User: A lone phenylalanine sits among the many charged side chains of this site on Ventricular zone expressed PH domain containing 1. What does a nanobody need to bind there?

Target: MHQLFSLVLGQRDLSRAGDLFSLEDVDIEDCLSQALDQIKAISCSADYLTSDNDQAVVEICITRITTAIRETGSIEKHSAALVALWESCLEHKLTPPGESTEDTPHAKIASDITSCILQNYSCPSVMTLAVPVAVRFLQRGNKELSRNMSSYLSLAAMAKADLLSDHAEAVTLSVLGEMFCRAVVLQSFSR

Starting nanobody: QVQLVESGGGMVQPGGSLRLSCAASGFTVKKNWVSWVRRAPGKGPEWVSTISSFGGETYYADSVKGRFTISRDNAKNTLYLQMNSLKPEDTALYYCARARGGFFSIGFFEHWGQGTQVTVSS

Here is the predicted structure of the unmutated complex.
């Protein structure tokens, strides 16, 4: 992993986290999956919810990573690690207590990754990994996450039709094809 | 309820300065990434600047780097944009918004204010 990423994530060094934006995207592109795996470990620790420092480090690192993915067009290379972190947020609280509109720390992680996935909604390899997780966010997300998942699933269903016209029947006959036709996605289209 | 109220716009000559304010309610500015976005006449939204949660790292579009400064006052829950050396191309309606997913997440903001107009002309 790139030395500066290793320092920032390994030592939770908030004072150096902004320096990640001085690096060239091509110099860090190969380490983004490893960095996402470390972020998952940090965000799943018991101390994360009470550590403003660790939350700030994680949020800066996620933003640096998603920026690099966008600028290099490399989401397919890192989609497994990205979706794994995204999915891990479902094991934590995503709705604030009471009527608060403040995002929980894991809802912020989930929303940041959601934005990256939505920007790449038509990518088939990402869609295969992301759609099952997006369906779970409909049930367990906050209001904003649920709305964004409805939007993503609607866009993915449109792109799936394009994919069926462009790609082999084997993808069409898969169990994932049946999952894309869930009532929630169909309701989104009928609206 | 999330609300964002922008103010401080106006007319200035090229080379002038303005300071924009964004009063936020319904979320804590310190705990969120918050951004300035602008919409020039006949154009789509353009990201201008972002300040990160907690540590307050700042980011700028190349077109405004060195001229604009984003800041916040956590006690007032208010975001600021200091705009110096203004150019005619800075003419736009300026919005603040809660950022999602780095610098390019403006499409998922559900709560934008009415914006504040900045007009830079001779």

Model: Every structure and binding effect discussed here is computed rather than measured. Numbering runs sequentially along each chain, not by an antibody scheme. Substitutions are always in the binder, and other residues are the target's unless I say otherwise. Each round builds on the parent sequence, the best design so far.

User: The first round changes asparagine 32 to histidine, phenylalanine 54 to leucine and glutamate 57 to aspartate. The originals contact Glu102, Asp52 with Ala56, and Gly18, respectively. Does this improve binding, or is it a liability?

Model: It's a large predicted liability. No reliable pose emerges, so contacts cannot explain the loss.

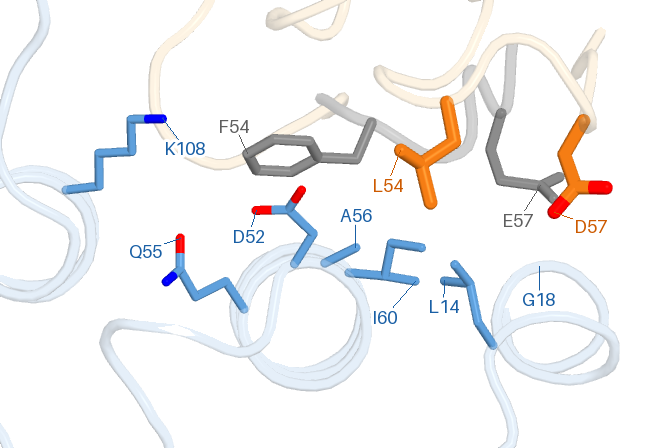
Phenylalanine 54 to leucine and glutamate 57 to aspartate, old side chains gray and new orange, with target residues including Gly18 and Ala56 in blue. The close-ups each come from a single predicted structure, whose polar contacts are dashed; only those that persist from model to model count as bonds in the text.

User: In CDR3, take glycine 101 to tyrosine and glycine 102 to alanine. The first hydrogen-bonds through its backbone to Asp112, and the second grazes Thr63. Tighter, looser or the same?

Model: Looser, as modelled. The tyrosine rests on Ser115 without the backbone bond, and the alanine finds no lasting partner. Side chains here may keep the loop from approaching closely.

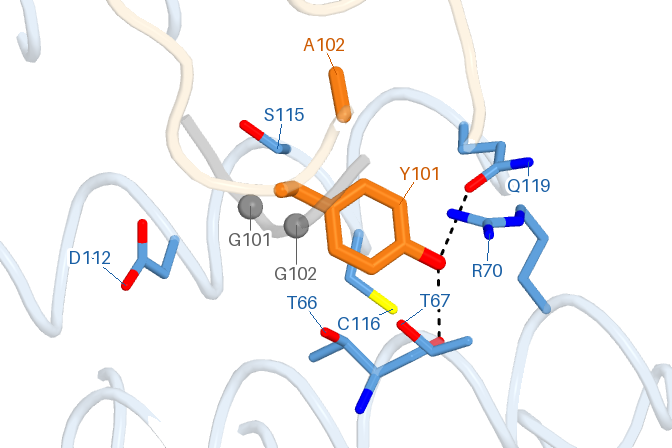
Glycine 101 to tyrosine and glycine 102 to alanine, near target Asp112 and Ser115.

User: How is binding affected by phenylalanine 54 to tyrosine and phenylalanine 103 to tyrosine? One ring lies against Asp52 and Ala56, the other against Phe21.

Model: Very positively, in the prediction, and this becomes the parent sequence. Binder Tyr54 keeps the same partners, while binder Tyr103 only brushes Asp112. Hydroxyls may suit these polar surroundings, but the contacts don't account for so large a gain.

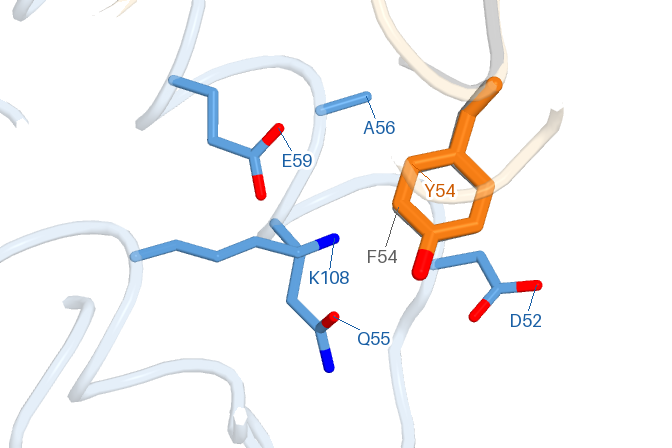
Phenylalanine 54 to tyrosine, near target Asp52, Ala56 and Glu59.

User: Consider tyrosine 54 to lysine, glycine 55 to isoleucine and alanine 99 to serine. The tyrosine meets Asp52 and Ala56, the glycine skims Leu14, and the alanine has no regular partner. Should this bind worse?

Model: Yes, it's predicted to be worse than the parent sequence. The lysine forms a salt bridge with Asp52 and a hydrogen bond with Gln55, the isoleucine meets Leu14, Asp52 and Asn53, and the serine stays unengaged. But the binder shifts, losing contacts with Thr101 and Thr63, which may outweigh those additions.

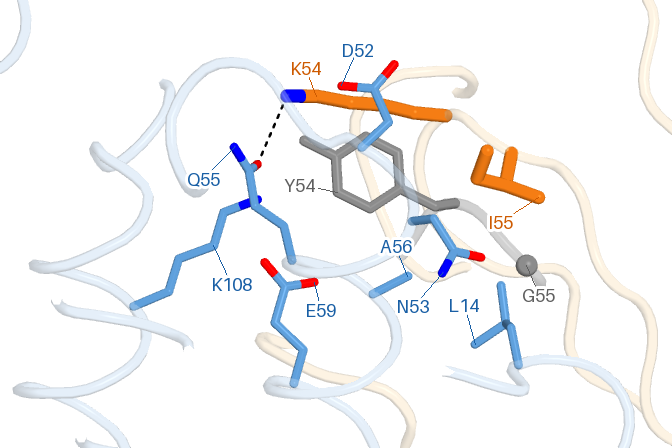
Tyrosine 54 to lysine and glycine 55 to isoleucine, near target Leu14, Asp52 and Gln55.

User: Now glycine 55 to isoleucine, phenylalanine 104 to glutamine and glutamate 110 to serine. The glycine skims Leu14, the phenylalanine covers Phe21 and Thr63, and the glutamate pairs with Arg147 but sits beside Glu144. Improvement or liability?

Model: A large predicted improvement, and all three enter the parent sequence. In a shifted pose, the isoleucine nestles against Leu14 and Ile60. The glutamine makes no lasting contact, while binder Trp33 gains Phe21 and a hydrogen bond to Thr63. The serine just grazes Glu144. Better hydrophobic packing and less charge repulsion are both plausible causes, and this round can't separate them.

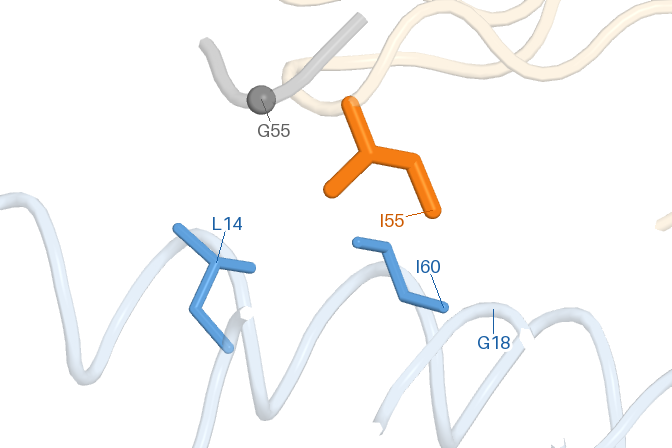
Glycine 55 to isoleucine, near target Leu14, Gly18 and Ile60.

User: Give a verdict on lysine 31 to tryptophan with glycine 101 to leucine. The lysine's backbone bonds to Lys108, and the glycine's now bonds to Thr66 and Asp112.

Model: Much looser, by prediction, with no dependable pose. Crowding at the glycine's close approach is a reasonable guess, though the tryptophan could also contribute.

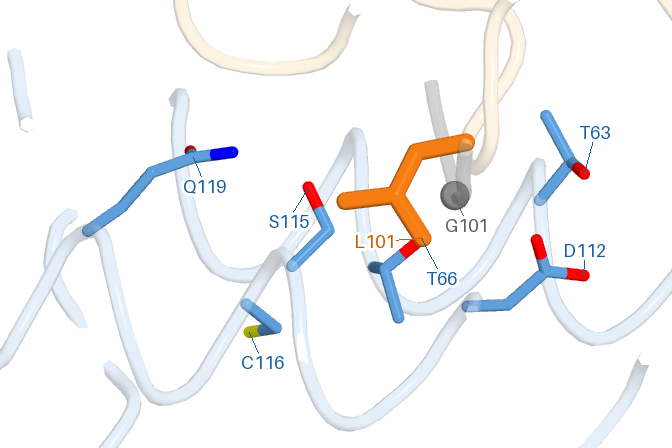
Glycine 101 to leucine, overlaid on the parent's pose near target Thr66 and Asp112.

User: What if glycine 101 to leucine comes with asparagine 32 to glutamate instead? The glycine holds those same bonds, and the asparagine lightly touches Glu102 and Lys108. How is binding affected?

Model: Very negatively in the computation, again without a trustworthy pose. The shared leucine is the natural suspect, but a glutamate near Glu102 might add repulsion.

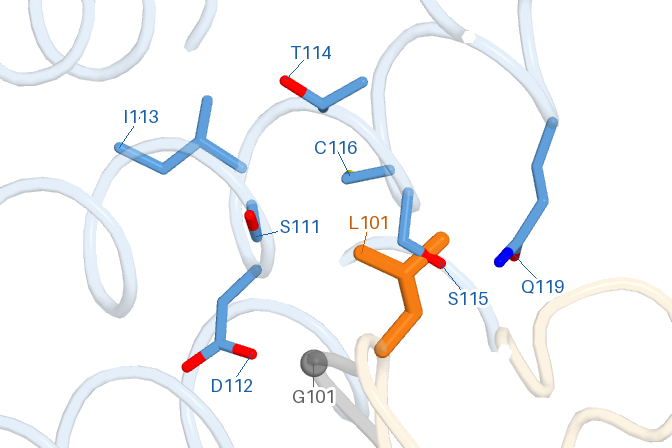
Glycine 101 to leucine, overlaid on the parent's pose near target Asp112 and Ser115.

User: Take tyrosine 54 to glutamine, isoleucine 55 to valine and arginine 100 to lysine. The tyrosine contacts Ala56 and Glu59, the isoleucine Leu14 and Ile60. The arginine bridges Asp103 and Glu144 and also engages Ser111 and Ser115. Should this bind worse?

Model: Yes, it's expected to be far worse. Each substitution trims an interface side chain, but without a credible pose the cause stays open.

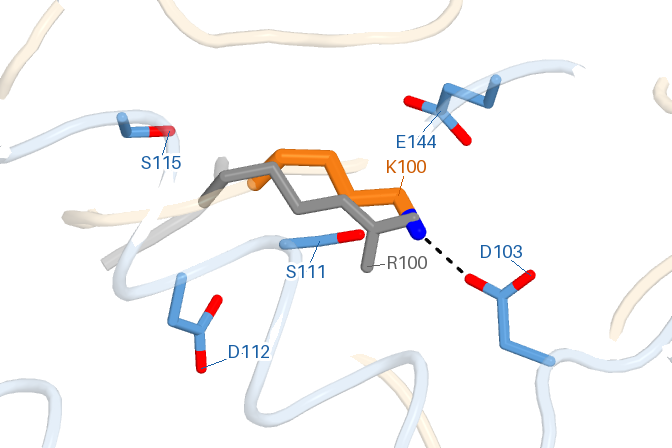
Arginine 100 to lysine, near target Asp103 and Glu144.

User: Does isoleucine 55 to glycine with serine 105 to glycine help or hurt? The isoleucine lies on Leu14 and Ile60, and the serine hydrogen-bonds to Arg70.

Model: It hurts predicted binding badly. The pose moves and those contacts vanish, with binder Gly105 merely brushing Arg191. Lost packing and looser loops probably both matter.

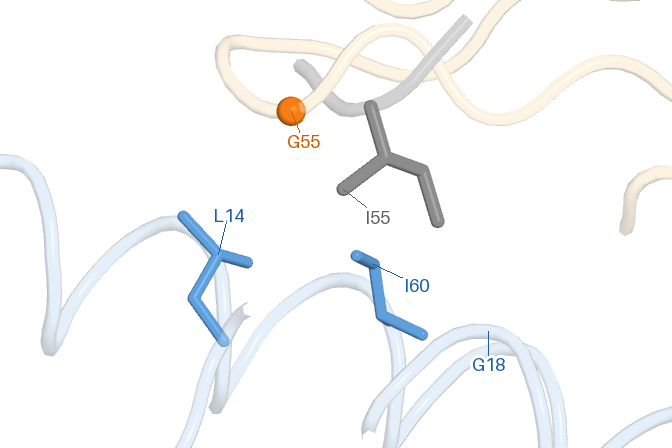
Isoleucine 55 to glycine, near target Leu14 and Ile60.

User: Next come alanine 99 to serine, serine 105 to aspartate and glycine 107 to isoleucine. The alanine is unengaged, the serine bonds to Arg70, and the glycine's backbone bonds to Gln119. Tighter, looser or the same?

Model: Far looser, as computed. The aspartate bonds to Gln119 instead of Arg70, the isoleucine only skims Val184, and the new serine has no steady partner. The pose shifts and CDR3 loses backbone bonds to Thr66, Ser115 and Gln119, suggesting a poorly seated loop.

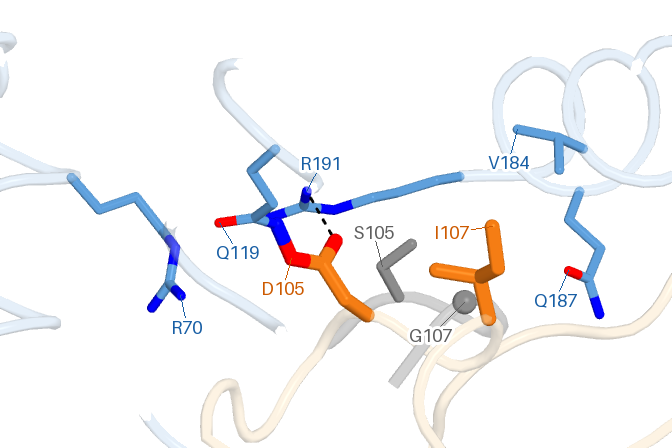
Serine 105 to aspartate and glycine 107 to isoleucine near target Arg70 and Gln119, with the parent overlaid on the new pose.

User: How do tyrosine 54 to glycine, glycine 101 to histidine and serine 110 to tyrosine affect binding? The originals meet Ala56 and Glu59, bond to Thr66 and Asp112, and graze Glu144, respectively.

Model: Very negatively, the prediction says. In a changed pose, the histidine touches Glu59 and bonds to Lys108 and Asp112, but the other two positions contribute almost no contact. New side-chain bonds apparently don't repay the lost packing and backbone bonds.

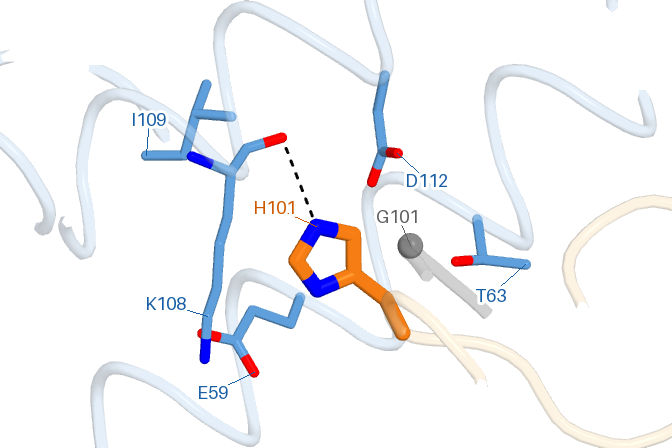
Glycine 101 to histidine near target Lys108 and Asp112, with the parent overlaid on the new pose.

User: Should tyrosine 103 to phenylalanine, serine 105 to leucine and glycine 107 to proline bind worse than the parent sequence? Their current partners are Phe21, Arg70 and Gln119, in that order.

Model: Yes, far worse by prediction. The leucine reaches Arg70 and Gln119, but the binder moves, taking both its ring at 103 and its Trp33 off Phe21. The Gln119 backbone bond also goes, perhaps because proline restricts the loop's shape and has no amide hydrogen.

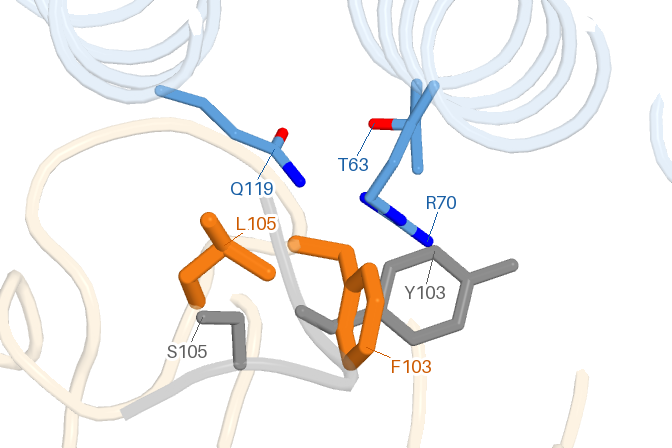
Tyrosine 103 to phenylalanine and serine 105 to leucine near target Thr63, Arg70 and Gln119, with the parent overlaid on the new pose.

User: Try phenylalanine 27 to lysine, glutamate 57 to tyrosine and glycine 101 to histidine. The phenylalanine grazes Glu102, the glutamate lies on Gly18 near the like-charged Asp19, and the glycine bonds to Thr66 and Asp112. Improvement or liability?

Model: A large modelled liability. The lysine bonds to Thr101 and Asp103, and the tyrosine to the backbone of Leu14, Ser15 and Gly18. Yet the pose shifts, the histidine simply rests on Ser115, and binder Ile55 leaves Ile60. Losing the glycine's bonds may again cost more than the additions bring.

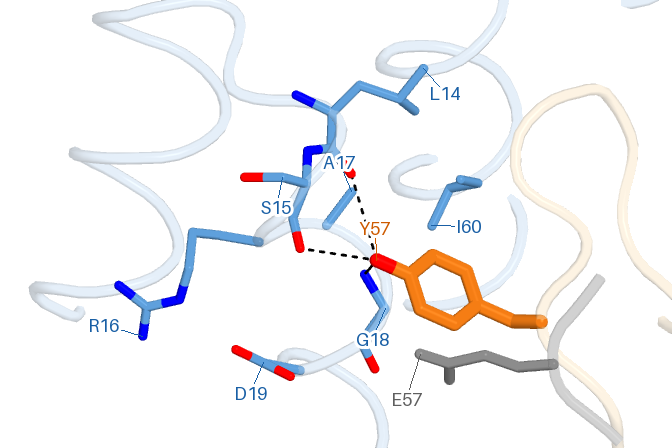
Glutamate 57 to tyrosine, near target Leu14, Ser15 and Gly18.

User: Your verdict on glycine 102 to tyrosine and glycine 107 to tyrosine? The first skims Thr63, Thr66 and Thr67, and the second bonds to Gln119.

Model: Much looser, as predicted. Binder Tyr102 lies against Thr67, Arg70 and Gln119, while binder Tyr107 finds no partner. Binder Tyr103 loses Phe21 and binder Ser105 its Arg70 bond, so the added bulk seems to displace its neighbours.

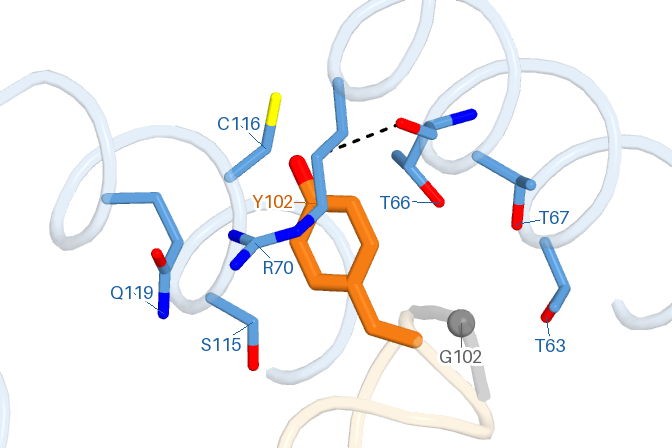
Glycine 102 to tyrosine, near target Thr67, Arg70 and Gln119.

User: How is binding affected by tyrosine 54 to valine, tyrosine 59 to phenylalanine and serine 105 to arginine? They start against Ala56 with Glu59, Phe21, and Arg70, respectively.

Model: It isn't, really, in the prediction, so the parent sequence stays. The valine keeps Ala56 and the phenylalanine keeps Phe21. The arginine sits against the like-charged Arg70 but forms a salt bridge with Glu71. Gains and losses may cancel.

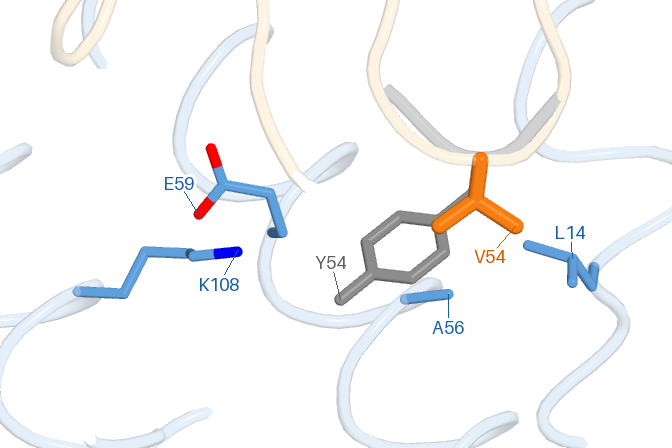
Tyrosine 54 to valine, near target Ala56 and Glu59.

User: Should tyrosine 54 to phenylalanine with serine 105 to aspartate bind worse? Again, the tyrosine contacts Ala56 and Glu59, and the serine Arg70.

Model: Yes, it's computed to be far worse. The ring meets Asp52 and Ala56, and the aspartate pairs with Arg70 and bonds to Gln119. However, binder Trp33 loses its Thr63 bond and binder Arg100 its Ser115 bond, which the salt bridge apparently cannot offset.

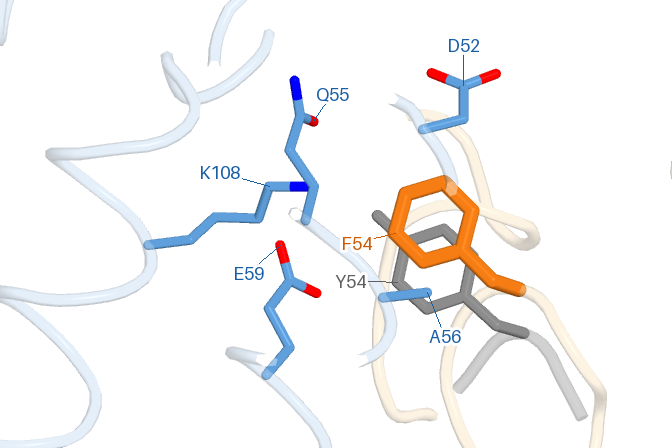
Tyrosine 54 to phenylalanine, near target Asp52 and Ala56.

User: Is tyrosine 103 to phenylalanine with serine 105 to glycine an improvement or a liability? The tyrosine rests on Phe21, and the serine bonds to Arg70.

Model: A large predicted liability. The pose shifts, the ring only brushes Thr63 and Arg70, and the glycine is unengaged. Binder Trp33 leaves Phe21, as in the other round removing this hydroxyl. That hints that the hydroxyl helps set the pose, though both rounds also replace the serine.

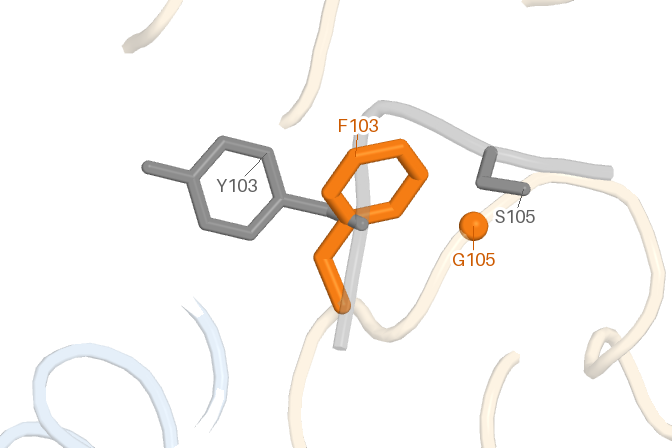
Tyrosine 103 to phenylalanine and serine 105 to glycine, with the parent overlaid on the new pose.

User: Consider threonine 28 to arginine, arginine 100 to lysine and phenylalanine 108 to tyrosine. The threonine hydrogen-bonds to Glu102, the arginine bridges Asp103 and Glu144, and the ring lies on Arg70 and Gln119. Tighter, looser or the same?

Model: Far looser, as modelled. The lysine preserves the salt bridges, and the tyrosine trades Gln119 for a bond to Glu71. The new arginine scarcely reaches Glu102, although binder Lys31 now pairs with it. The threonine's lost bonds may matter, but nothing isolates them.

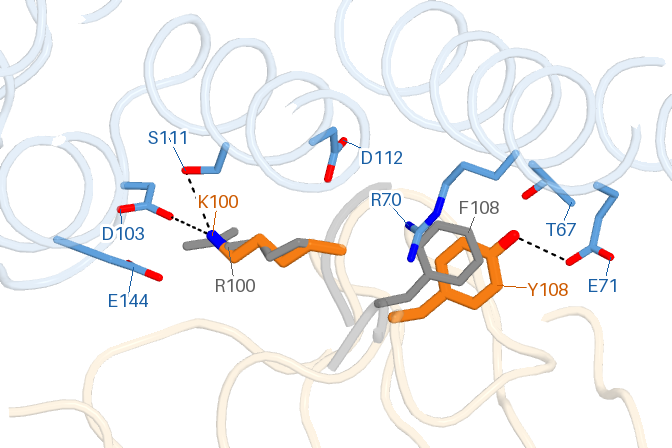
Arginine 100 to lysine and phenylalanine 108 to tyrosine, near target Arg70, Glu71, Asp103 and Glu144.

User: Which design is best overall?

Model: The one from round five, predicted to bind far better than the start, with a confidently modelled interface. It carries phenylalanine 54 to tyrosine, glycine 55 to isoleucine, phenylalanine 103 to tyrosine, phenylalanine 104 to glutamine and glutamate 110 to serine.

Final nanobody: QVQLVESGGGMVQPGGSLRLSCAASGFTVKKNWVSWVRRAPGKGPEWVSTISSYIGETYYADSVKGRFTISRDNAKNTLYLQMNSLKPEDTALYYCARARGGYQSIGFFSHWGQGTQVTVSS

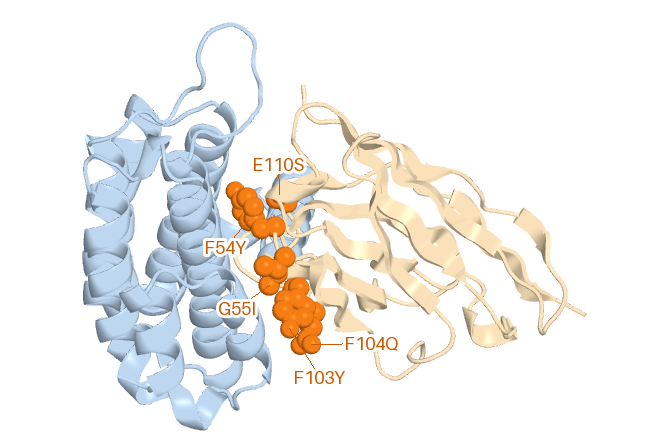
The whole final complex, target pale blue and binder pale orange, with side chains that differ from the start as orange spheres.

User: So what does this target want from a binder?

Model: The predictions favor aromatic rings around Phe21, supplied by binder Trp33, Tyr59 and Tyr103, and a hydrophobic side chain like binder Ile55 against Leu14 and Ile60. Binder Tyr54 covers Ala56, though valine there is tolerated in one combination. Near Asp103 and Glu144, they favor a positive charge, as in binder Arg100, and a small neutral residue at binder position 110. Binder Thr28 and Ser105 offer compact hydrogen-bonding groups to Glu102 and Arg70, and binder Phe108 covers Arg70 and Gln119.

They also favor keeping binder Gly101, Gly102 and Gly107, which probably let the CDR3 backbone reach Thr66, Asp112 and Gln119. Since every round combines substitutions, these individual preferences are inferences. The pattern to avoid is bulk at those glycines, or any new salt bridge or ring contact that costs the existing backbone bonds and packing.